Antibody edits against Peptidase inhibitor family I36

The binder covers a surface of loops and neighbouring strands on Peptidase inhibitor family I36 from Actinomycetes, where asparagines and glycines lie among aromatic side chains. It is an antibody Fv, numbered sequentially along each chain. All structures here are computed, and every binding outcome is judged from those models rather than measured.

Target: MRFKKIAAAGAVVAATLAGTVATSGSAQAAGHNGVCEVDEMCMYWGGNLTGSFHDYFYSTSDFGSDVFLSAGSGKGERVKNNSASAYNRWSLLGHVYYNENFSGPRDDVPAYSWINLVKAWNDNASFNWG

Starting design: VH: QVQLVQSGAEVKKPGSSVKVSCKASGYTFTDYAISWVRQAPGQGLEWIGGIVTAYDLPNYNAKFQGRVTITVDKSTTTAYMELSSLRSEDTAVYFCAREPGNPKSKEKGVWGQGTTVTVSS VL: DIQMTQSPSSLSASVGDRVTITCKASQSIYKKLAWYQQKPGKAPKFLIYAASNLQSGVPDRFSGSGSGTDFTLTISSLQPEDFATYFCQQFLNTPYTFGQGTKLEIK

Here is the predicted structure of the unmutated complex.
């Protein structure tokens, strides 16, 4: 599914809007590569999109043993039950859940937006698109 | 050692502007947000605004909207808060603060030493 | 705006006493609450983050509890150095408002 390249207002603000679209290596939304690319959900260790993150292209029924990948505080720590904010770079609503398998209390992450987690704050176990 | 060092005291006339700096050291600047808080003499604490340093994303208390600008310079690891159209009620000590990033983190939240701004009537 | 109301506004207690300060939010803030200590002429100091997480270097006589709208800071055995003003702050929604403060005086 091709996402229209519109710099989402709160989503890809200064860093991505500075024309960082590369023709090689970035466009394919690979997931799990430590780069918060368009069409991905990025789970951050810290609040306000700070620290290390793990990028996800597909819905994930269990964060499991996934660890934060990018440079920054929290790198190598588990994503599960240890995330404080999320950045949705996709055109679909995202949901971050307290329990595995898309169940329990959830935080909704609007398209092209980011949030500080509330219900799943430091208790996140899964996320889906929807 | 994590430190936030602020610029020195300022005396300003009503209608002018003040720009306070907050130099951060001892940590990766883009790993933490910076907040600005003020305290009028004998009063409590009032949140002015903050900034997501990694993406240069400020947000403001609506009370100050239109008069405050919060910026960062990543190359000098410095945050700035500029308040314009100063009034006598803007007389306060202005603090910058680094918020804790994650509830499980052992890293401390840190405050700057404060900058006294006096607006003479 | 979320209003934060502290009780009491001031109190006096003796060294060794157990002291309790409360903070009430005008709506649920989940656990998005911090506690600060401020001594005269100084910047505030982080005590507790996320309602109950004691910050590094803070003595373990300090503790925080609560969720939703009602929060408590407890000092289990008051020491002379605990003379200060204590503030709570919510960080759920902007503006991140503070309580009005509680001035603790030691007899």
């Amino acid at each position: 599914m091709r996402f229209k390249k519109i710099a989402a207002a709160g989503a890809v603000v200064a860093a991505t809007l500075a024309g960082t679209v590369a023709t090689s290596g970035s466009a394919q939304a690979a997931g799990h590569n430590g780069v918060c690319e368009v069409d991905e959900m990025c789970m951050y260790w810290g609040g306000n999109l700070t620290g290390s993150f793990h990028d996800y292209f597909y819905s994930t029924s269990d964060f499991g043993s996934d660890v934060f990948l990018s440079a920054g505080s929290g790198k190598g720590e588990r994503v599960k039950n240890n995330s404080a904010s999320a950045y949705n770079r996709w055109s679909l609503l995202g949901h971050v859940y307290y329990n595995e398998n898309f169940s329990g209390p959830r935080d909704d992450v609007p398209a092209y937006s980011w949030i500080n987690l509330v219900k799943a704050w430091n208790d996140n176990a899964s996320f889906n698109w929807g | 050692q994590v430190q936030l060092v602020q610029s020195g005291a300022e005396v300003k006339k009503p209608g002018s502007s003040v720009k306070v700096s907050c130099k951060a050291s001892g940590y990766t600047f883009t790993d933490y947000a910076i907040s600005w808080v003020r305290q009028a003499p004998g009063q409590g604490l009032e949140w002015i605004g903050g900034i997501v340093t990694a993406y240069d994303l400020p947000n403001y208390n609506a009370k100050f909207q239109g008069r405050v600008t919060i910026t960062v310079d990543k190359s000098t690891t410095t945050a700035y808060m500029e308040l314009s159209s100063l009034r006598s009620e803007d007389t306060a000590v202005y603090f910058c603060a680094r918020e804790p990033g994650n509830p499980k983190s052992k890293e401390k939240g840190v405050w700057g030493q404060g900058t006294t701004v006096t607006v003479s009537s | 705006d979320i209003q934060m109301t502290q009780s009491p506004s001031s109190l006096s207690a003796s060294v060794g006493d157990r002291v309790t300060i409360t903070c009430k939010a005008s709506q649920s803030i989940y656990k998005k609450l911090a506690w600060y200590q401020q001594k005269p002429g100084k910047a505030p100091k982080f005590l507790i983050y996320a309602a109950s997480n004691l910050q590094s270097g803070v003595p373990d006589r300090f503790s925080g509890s609560g969720s939703g709208t009602d929060f408590t800071l407890t000092i289990s055995s008051l020491q002379p150095e605990d003379f200060a003003t204590y503030f709570c702050q919510q960080f759920l929604n902007t503006p991140y408002t503070f309580g009005q403060g509680t001035k603790l005086e030691i007899k």

1. Heavy-chain A33S changes a CDR-H1 alanine that rests against target N48. Does it affect binding? Prediction: It doesn't appear to. Serine keeps the contact and adds a hydrogen bond to N48, while heavy-chain K104 loses contact with target N122. The starting design stays.

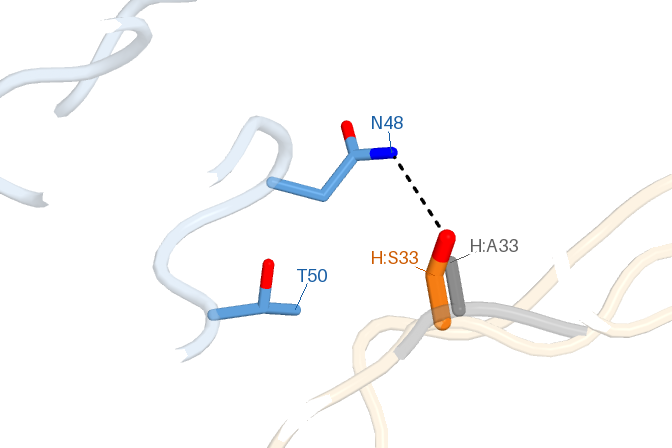
Heavy-chain A33S beside target N48 and T50, with the old side chain gray, the new one orange and target residues blue. In every panel, a dashed line is a polar contact in that particular model; the description keeps to bonds found in a majority of the models.

2. Heavy-chain K104E replaces a CDR-H3 lysine that hydrogen-bonds to the target's N81 backbone and touches its N122. Would this hurt binding? Prediction: No, likely no real effect. Glutamate only grazes target N82, suggesting that the lysine's charge and contacts are dispensable here. The edit is not kept.

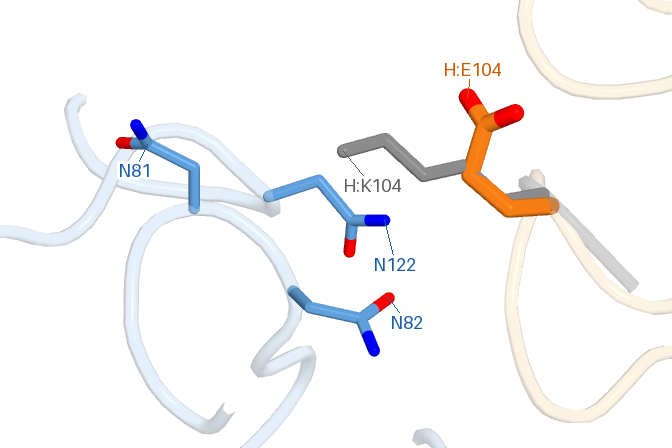
Heavy-chain K104E with target N81, N82 and N122.

3. Heavy-chain A33S/light-chain K31I changes the alanine against target N48 and a CDR-L1 lysine that brushes target W121. Does the pair improve recognition? Prediction: No, recognition worsens sharply. The model cannot place the binder reliably, so contacts offer no explanation. Since A33S alone is neutral, suspicion falls on K31I or the combination. Both are dropped.

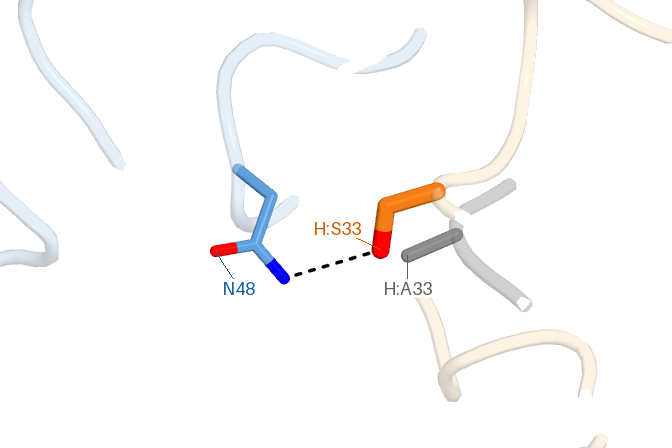
Heavy-chain A33S with target N48.

4. Heavy-chain V52S replaces a CDR-H2 valine lying against target N48 and W114. What is the consequence for binding? Prediction: Greatly enhanced binding. Serine still touches N48 and now hydrogen-bonds to its backbone, while heavy-chain Y55 gains contact with target Y87. A small hydroxyl probably suits this exposed backbone better than a branched hydrocarbon, which cannot hydrogen-bond. This becomes the best design so far.

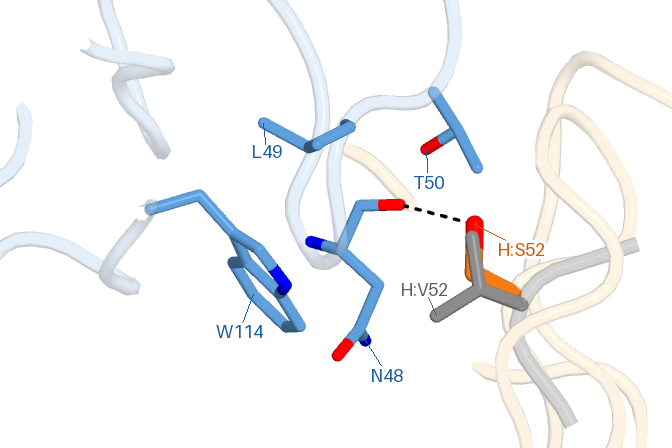
Heavy-chain V52S with target N48, L49, T50 and W114.

5. Heavy-chain D56G/light-chain L92A changes a CDR-H2 aspartate without lasting target contact and a CDR-L3 leucine against target V118. Is binding affected? Prediction: It seems so; binding improves. Alanine only skims V118, but heavy-chain N59 and K104 gain contact with target W114 and N82 respectively, and light-chain Y96 hydrogen-bonds to target N116. Smaller residues may let the loops settle, though neither edit can be credited alone. Both are carried forward.

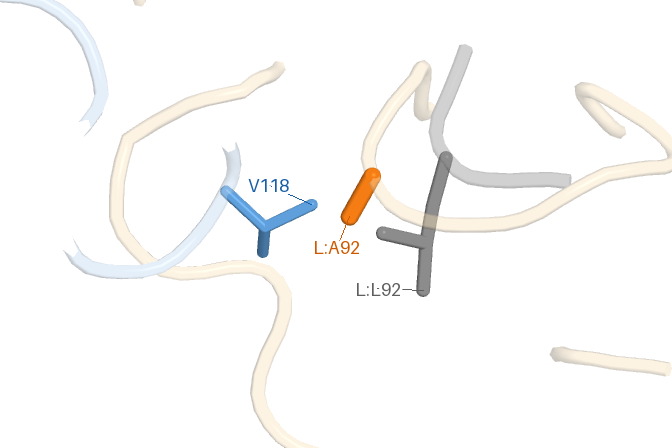
Light-chain L92A with target V118.

6. Heavy-chain S52A/Y55W changes the serine bonded to target N48 and a CDR-H2 tyrosine that hydrogen-bonds to target Y44 while touching the target's Y44, L49 and Y87. Would this hurt binding? Prediction: Yes, it is expected to hurt badly. Alanine touches N48 without the backbone bond. Tryptophan keeps the Y44 bond and contacts target C36, L49, Y87 and R89. The missing serine hydroxyl is a plausible cause, but this round cannot separate the edits. The pair is dropped.

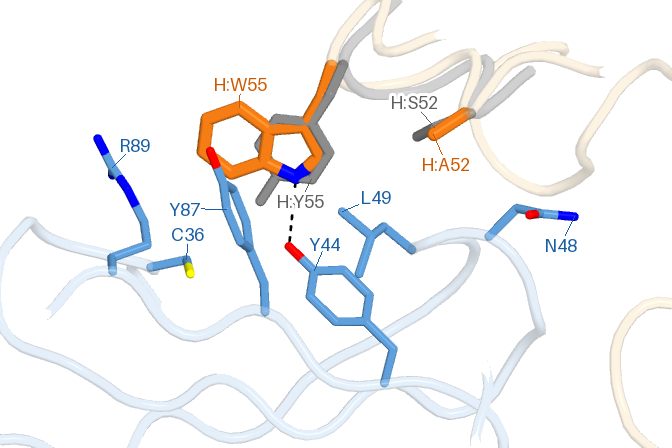
Heavy-chain S52A/Y55W with target C36, Y44, N48, L49, Y87 and R89.

7. Heavy-chain N102Y/P103T alters CDR-H3. The asparagine touches target W45 and hydrogen-bonds to the target's W45 and N82 backbones and N82 and N122 side chains; the proline rests against target W121 and N122. Does recognition improve? Prediction: No, it becomes far worse. No dependable bound arrangement emerges. Tyrosine may be too bulky for this polar network, and losing proline may loosen the loop. Neither is kept.

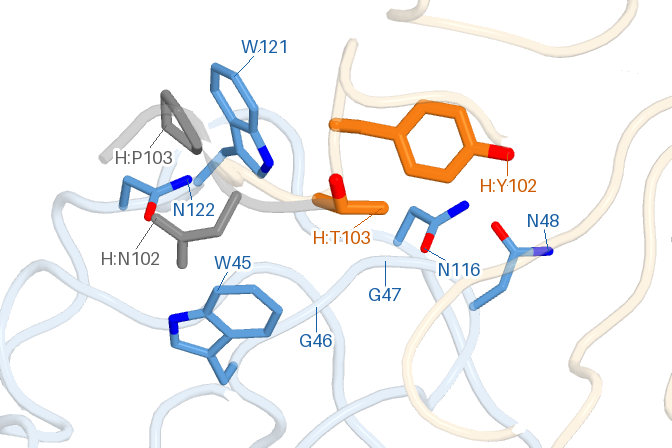
Heavy-chain N102Y/P103T laid onto the earlier design's pose, with target residues including W45, G47, W121 and N122.

8. Heavy-chain K104L replaces the lysine that now touches target N82 and still bonds to the target's N81 backbone. What follows for binding? Prediction: Greatly reduced binding. The binder's placement becomes uncertain, leaving no contacts to interpret. Glutamate is tolerated in the starting design, so the trouble may be a hydrophobic group in polar surroundings rather than lost charge. Lysine stays.

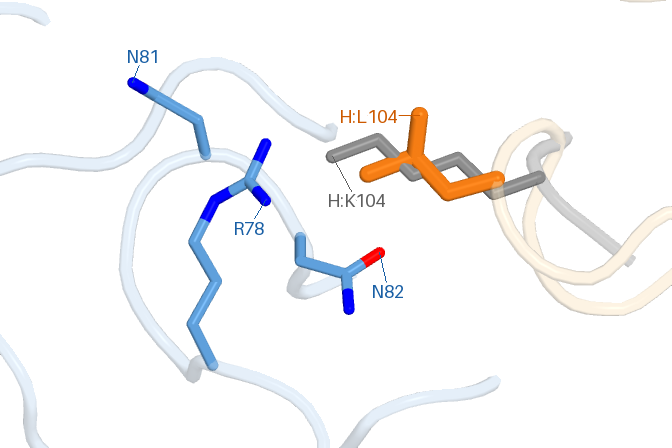
Heavy-chain K104L with target R78, N81 and N82.

9. Heavy-chain Y32F/S52V changes a CDR-H1 tyrosine against target W45 and the serine bonded to target N48. Does this affect binding? Prediction: It seems to; binding weakens greatly. Phenylalanine only brushes target T50 and S73, and valine touches target N48, L49 and W114 without hydrogen-bonding. Heavy-chain D31 loses its packing against target G72 and S73, and heavy-chain L57 loses target W114. Round 4 implicates valine, while the share of Y32F is unknown. Both are dropped.

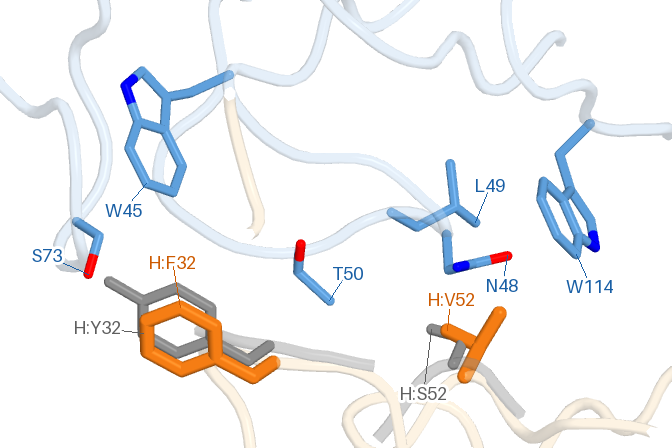
Heavy-chain Y32F/S52V with target W45, N48, L49, T50, S73 and W114.

10. Heavy-chain S52Q puts a longer polar residue where serine bonds to the target's N48 backbone. Would it hurt binding? Prediction: Yes, severely. Glutamine touches target N48 and L49 but makes no such bond, and heavy-chain L57 and N59 both lose target W114. Polarity alone seems insufficient, probably because the amide reaches too far. Serine stays.

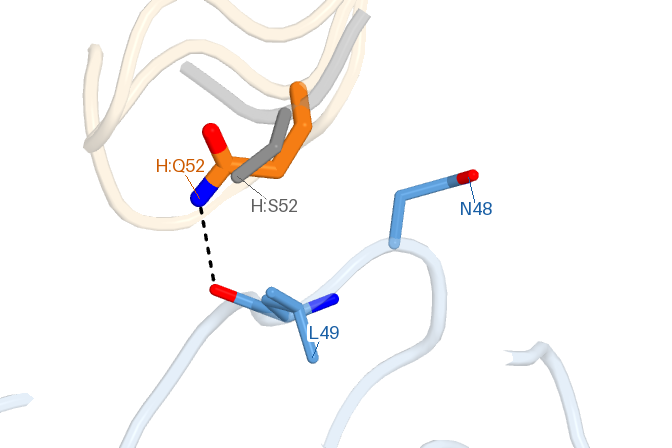
Heavy-chain S52Q with target N48 and L49.

11. Heavy-chain D31L replaces a CDR-H1 aspartate that sits against target G72 and S73, hydrogen-bonds to the backbone and side chain of S73, and bonds through its own backbone to target T50. Does it confer better recognition? Prediction: No, recognition is much poorer. Leucine retains only the G72 contact. This polar loop likely needs the hydrogen-bond acceptors that a carboxylate supplies. Aspartate stays.

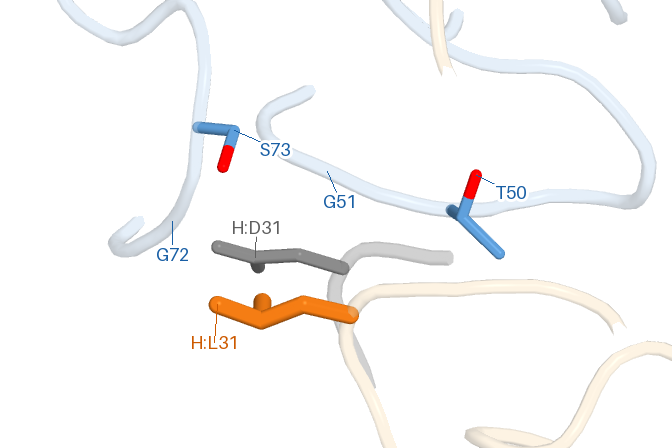
Heavy-chain D31L with target T50, G51, G72 and S73.

12. Light-chain F91L removes a CDR-L3 ring lying against target W121. What does this mean for binding? Prediction: Essentially unaltered binding. Leucine makes no persistent target contact, and heavy-chain K104 loses target N82. Other binder residues around W121 may make the ring expendable. The best design so far is unchanged.

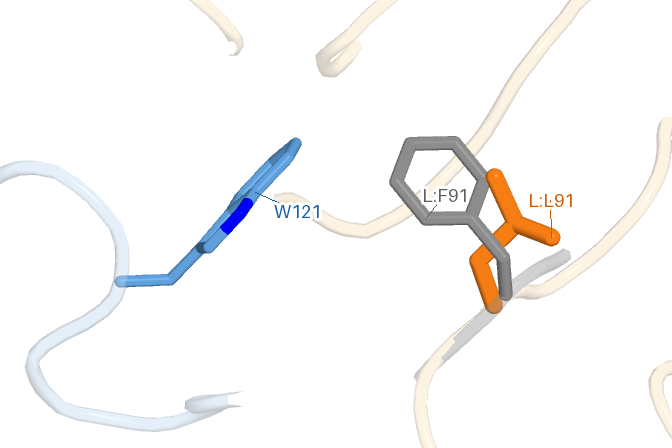
Light-chain F91L with target W121.

13. Heavy-chain Y55W, on its own, replaces the tyrosine that bonds to target Y44 and lies against the target's Y44, L49 and Y87. Does it affect binding? Prediction: It seems to; binding improves. Tryptophan keeps the Y44 bond and the L49 and Y87 contacts, and reaches target C36 and R89. Heavy-chain S52 gains a hydrogen bond to the target's L49 backbone, heavy-chain N59 gains one to target N48, and heavy-chain L57 meets target Y87, although heavy-chain N102 loses its bond to target N122. The larger ring probably covers this patch more fully while still offering a hydrogen-bond donor. This also points to S52A as the liability in round 6. Y55W is carried forward.

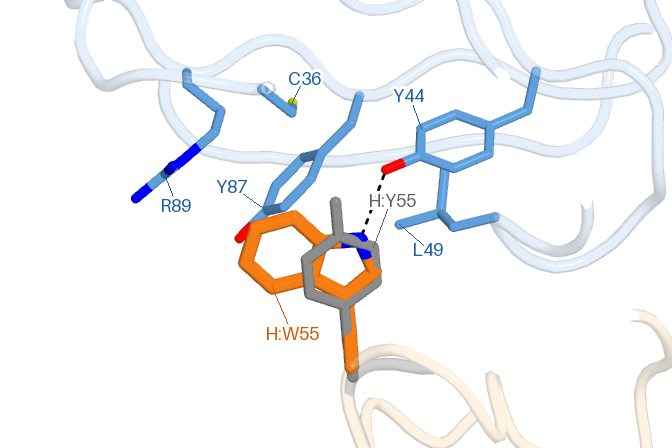
Heavy-chain Y55W with target C36, Y44, L49, Y87 and R89.

14. Heavy-chain N102M replaces the asparagine that touches target W45 and bonds to the target's W45 and N82 backbones and N82 side chain. Would it hurt binding? Prediction: Yes, it should hurt a great deal. Methionine finds no stable contact, and the backbone bond between heavy-chain G101 and target G47 disappears. The short amide, both donor and acceptor, probably anchors this loop, consistent with round 7. Asparagine stays.

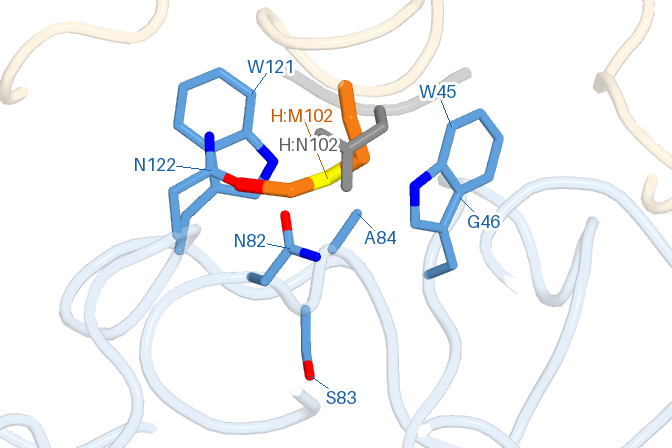
Heavy-chain N102M with target residues including W45, G46, N82 and N122.

15. Heavy-chain S52I replaces the serine now bonded to the target's N48 and L49 backbones. Does it improve recognition? Prediction: No, recognition falls steeply. Isoleucine touches target N48 and W114 but makes neither bond. Heavy-chain T30 loses its backbone bond to target G51, and heavy-chain D31 its packing against target G72 and S73. Light-chain K31 gains a salt bridge to target D123 and light-chain K32 a contact with target V118, apparently without compensating. As with valine, branched bulk seems a poor substitute for the hydroxyl. Serine stays.

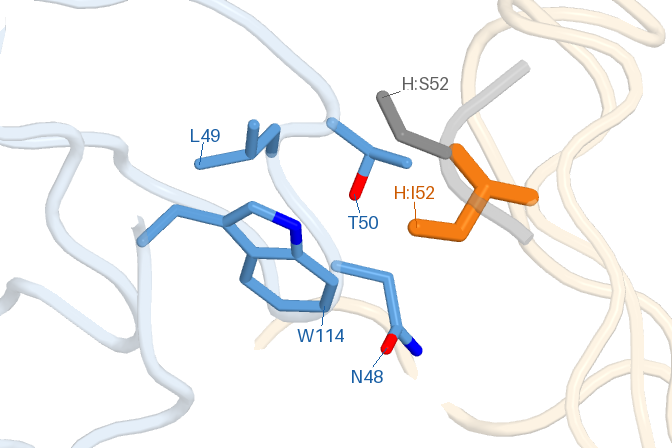
Heavy-chain S52I with target N48, L49, T50 and W114.

The best design overall comes from round 13 and carries heavy-chain V52S/Y55W/D56G and light-chain L92A. It is predicted to bind far better than the start, with a confidently modelled interface.

Final design: VH: QVQLVQSGAEVKKPGSSVKVSCKASGYTFTDYAISWVRQAPGQGLEWIGGISTAWGLPNYNAKFQGRVTITVDKSTTTAYMELSSLRSEDTAVYFCAREPGNPKSKEKGVWGQGTTVTVSS VL: DIQMTQSPSSLSASVGDRVTITCKASQSIYKKLAWYQQKPGKAPKFLIYAASNLQSGVPDRFSGSGSGTDFTLTISSLQPEDFATYFCQQFANTPYTFGQGTKLEIK

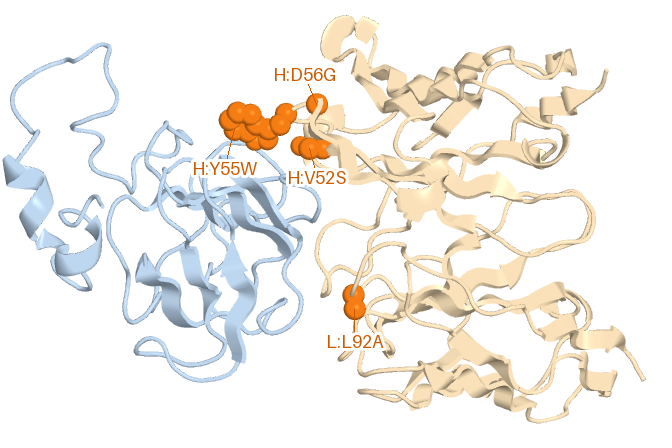
The whole final complex, with the target pale blue, the binder pale orange and side chains that differ from the start as orange spheres.

The predictions favor short polar side chains that hydrogen-bond to the target's loops: heavy-chain D31 for target S73, heavy-chain S52 for the target's N48 and L49 backbones, and heavy-chain N102 for target W45 and N82. Bulk is favored at heavy-chain 55, where tryptophan spans target C36, L49, Y87 and R89. Small residues at heavy-chain 56 and light-chain 92 help when introduced together. Heavy-chain P103 and light-chain K32, Y49, A50 and F91 surround target W121, though leucine can stand in for that phenylalanine.

The models argue against enlarging heavy-chain S52 or removing its hydroxyl, and against hydrophobic replacements at heavy-chain 31, 102 and 104, the last of which appears to accept either charge. Above all, they disfavor trading the hydrogen bonds of heavy-chain D31, S52 and N102 for hydrophobic bulk.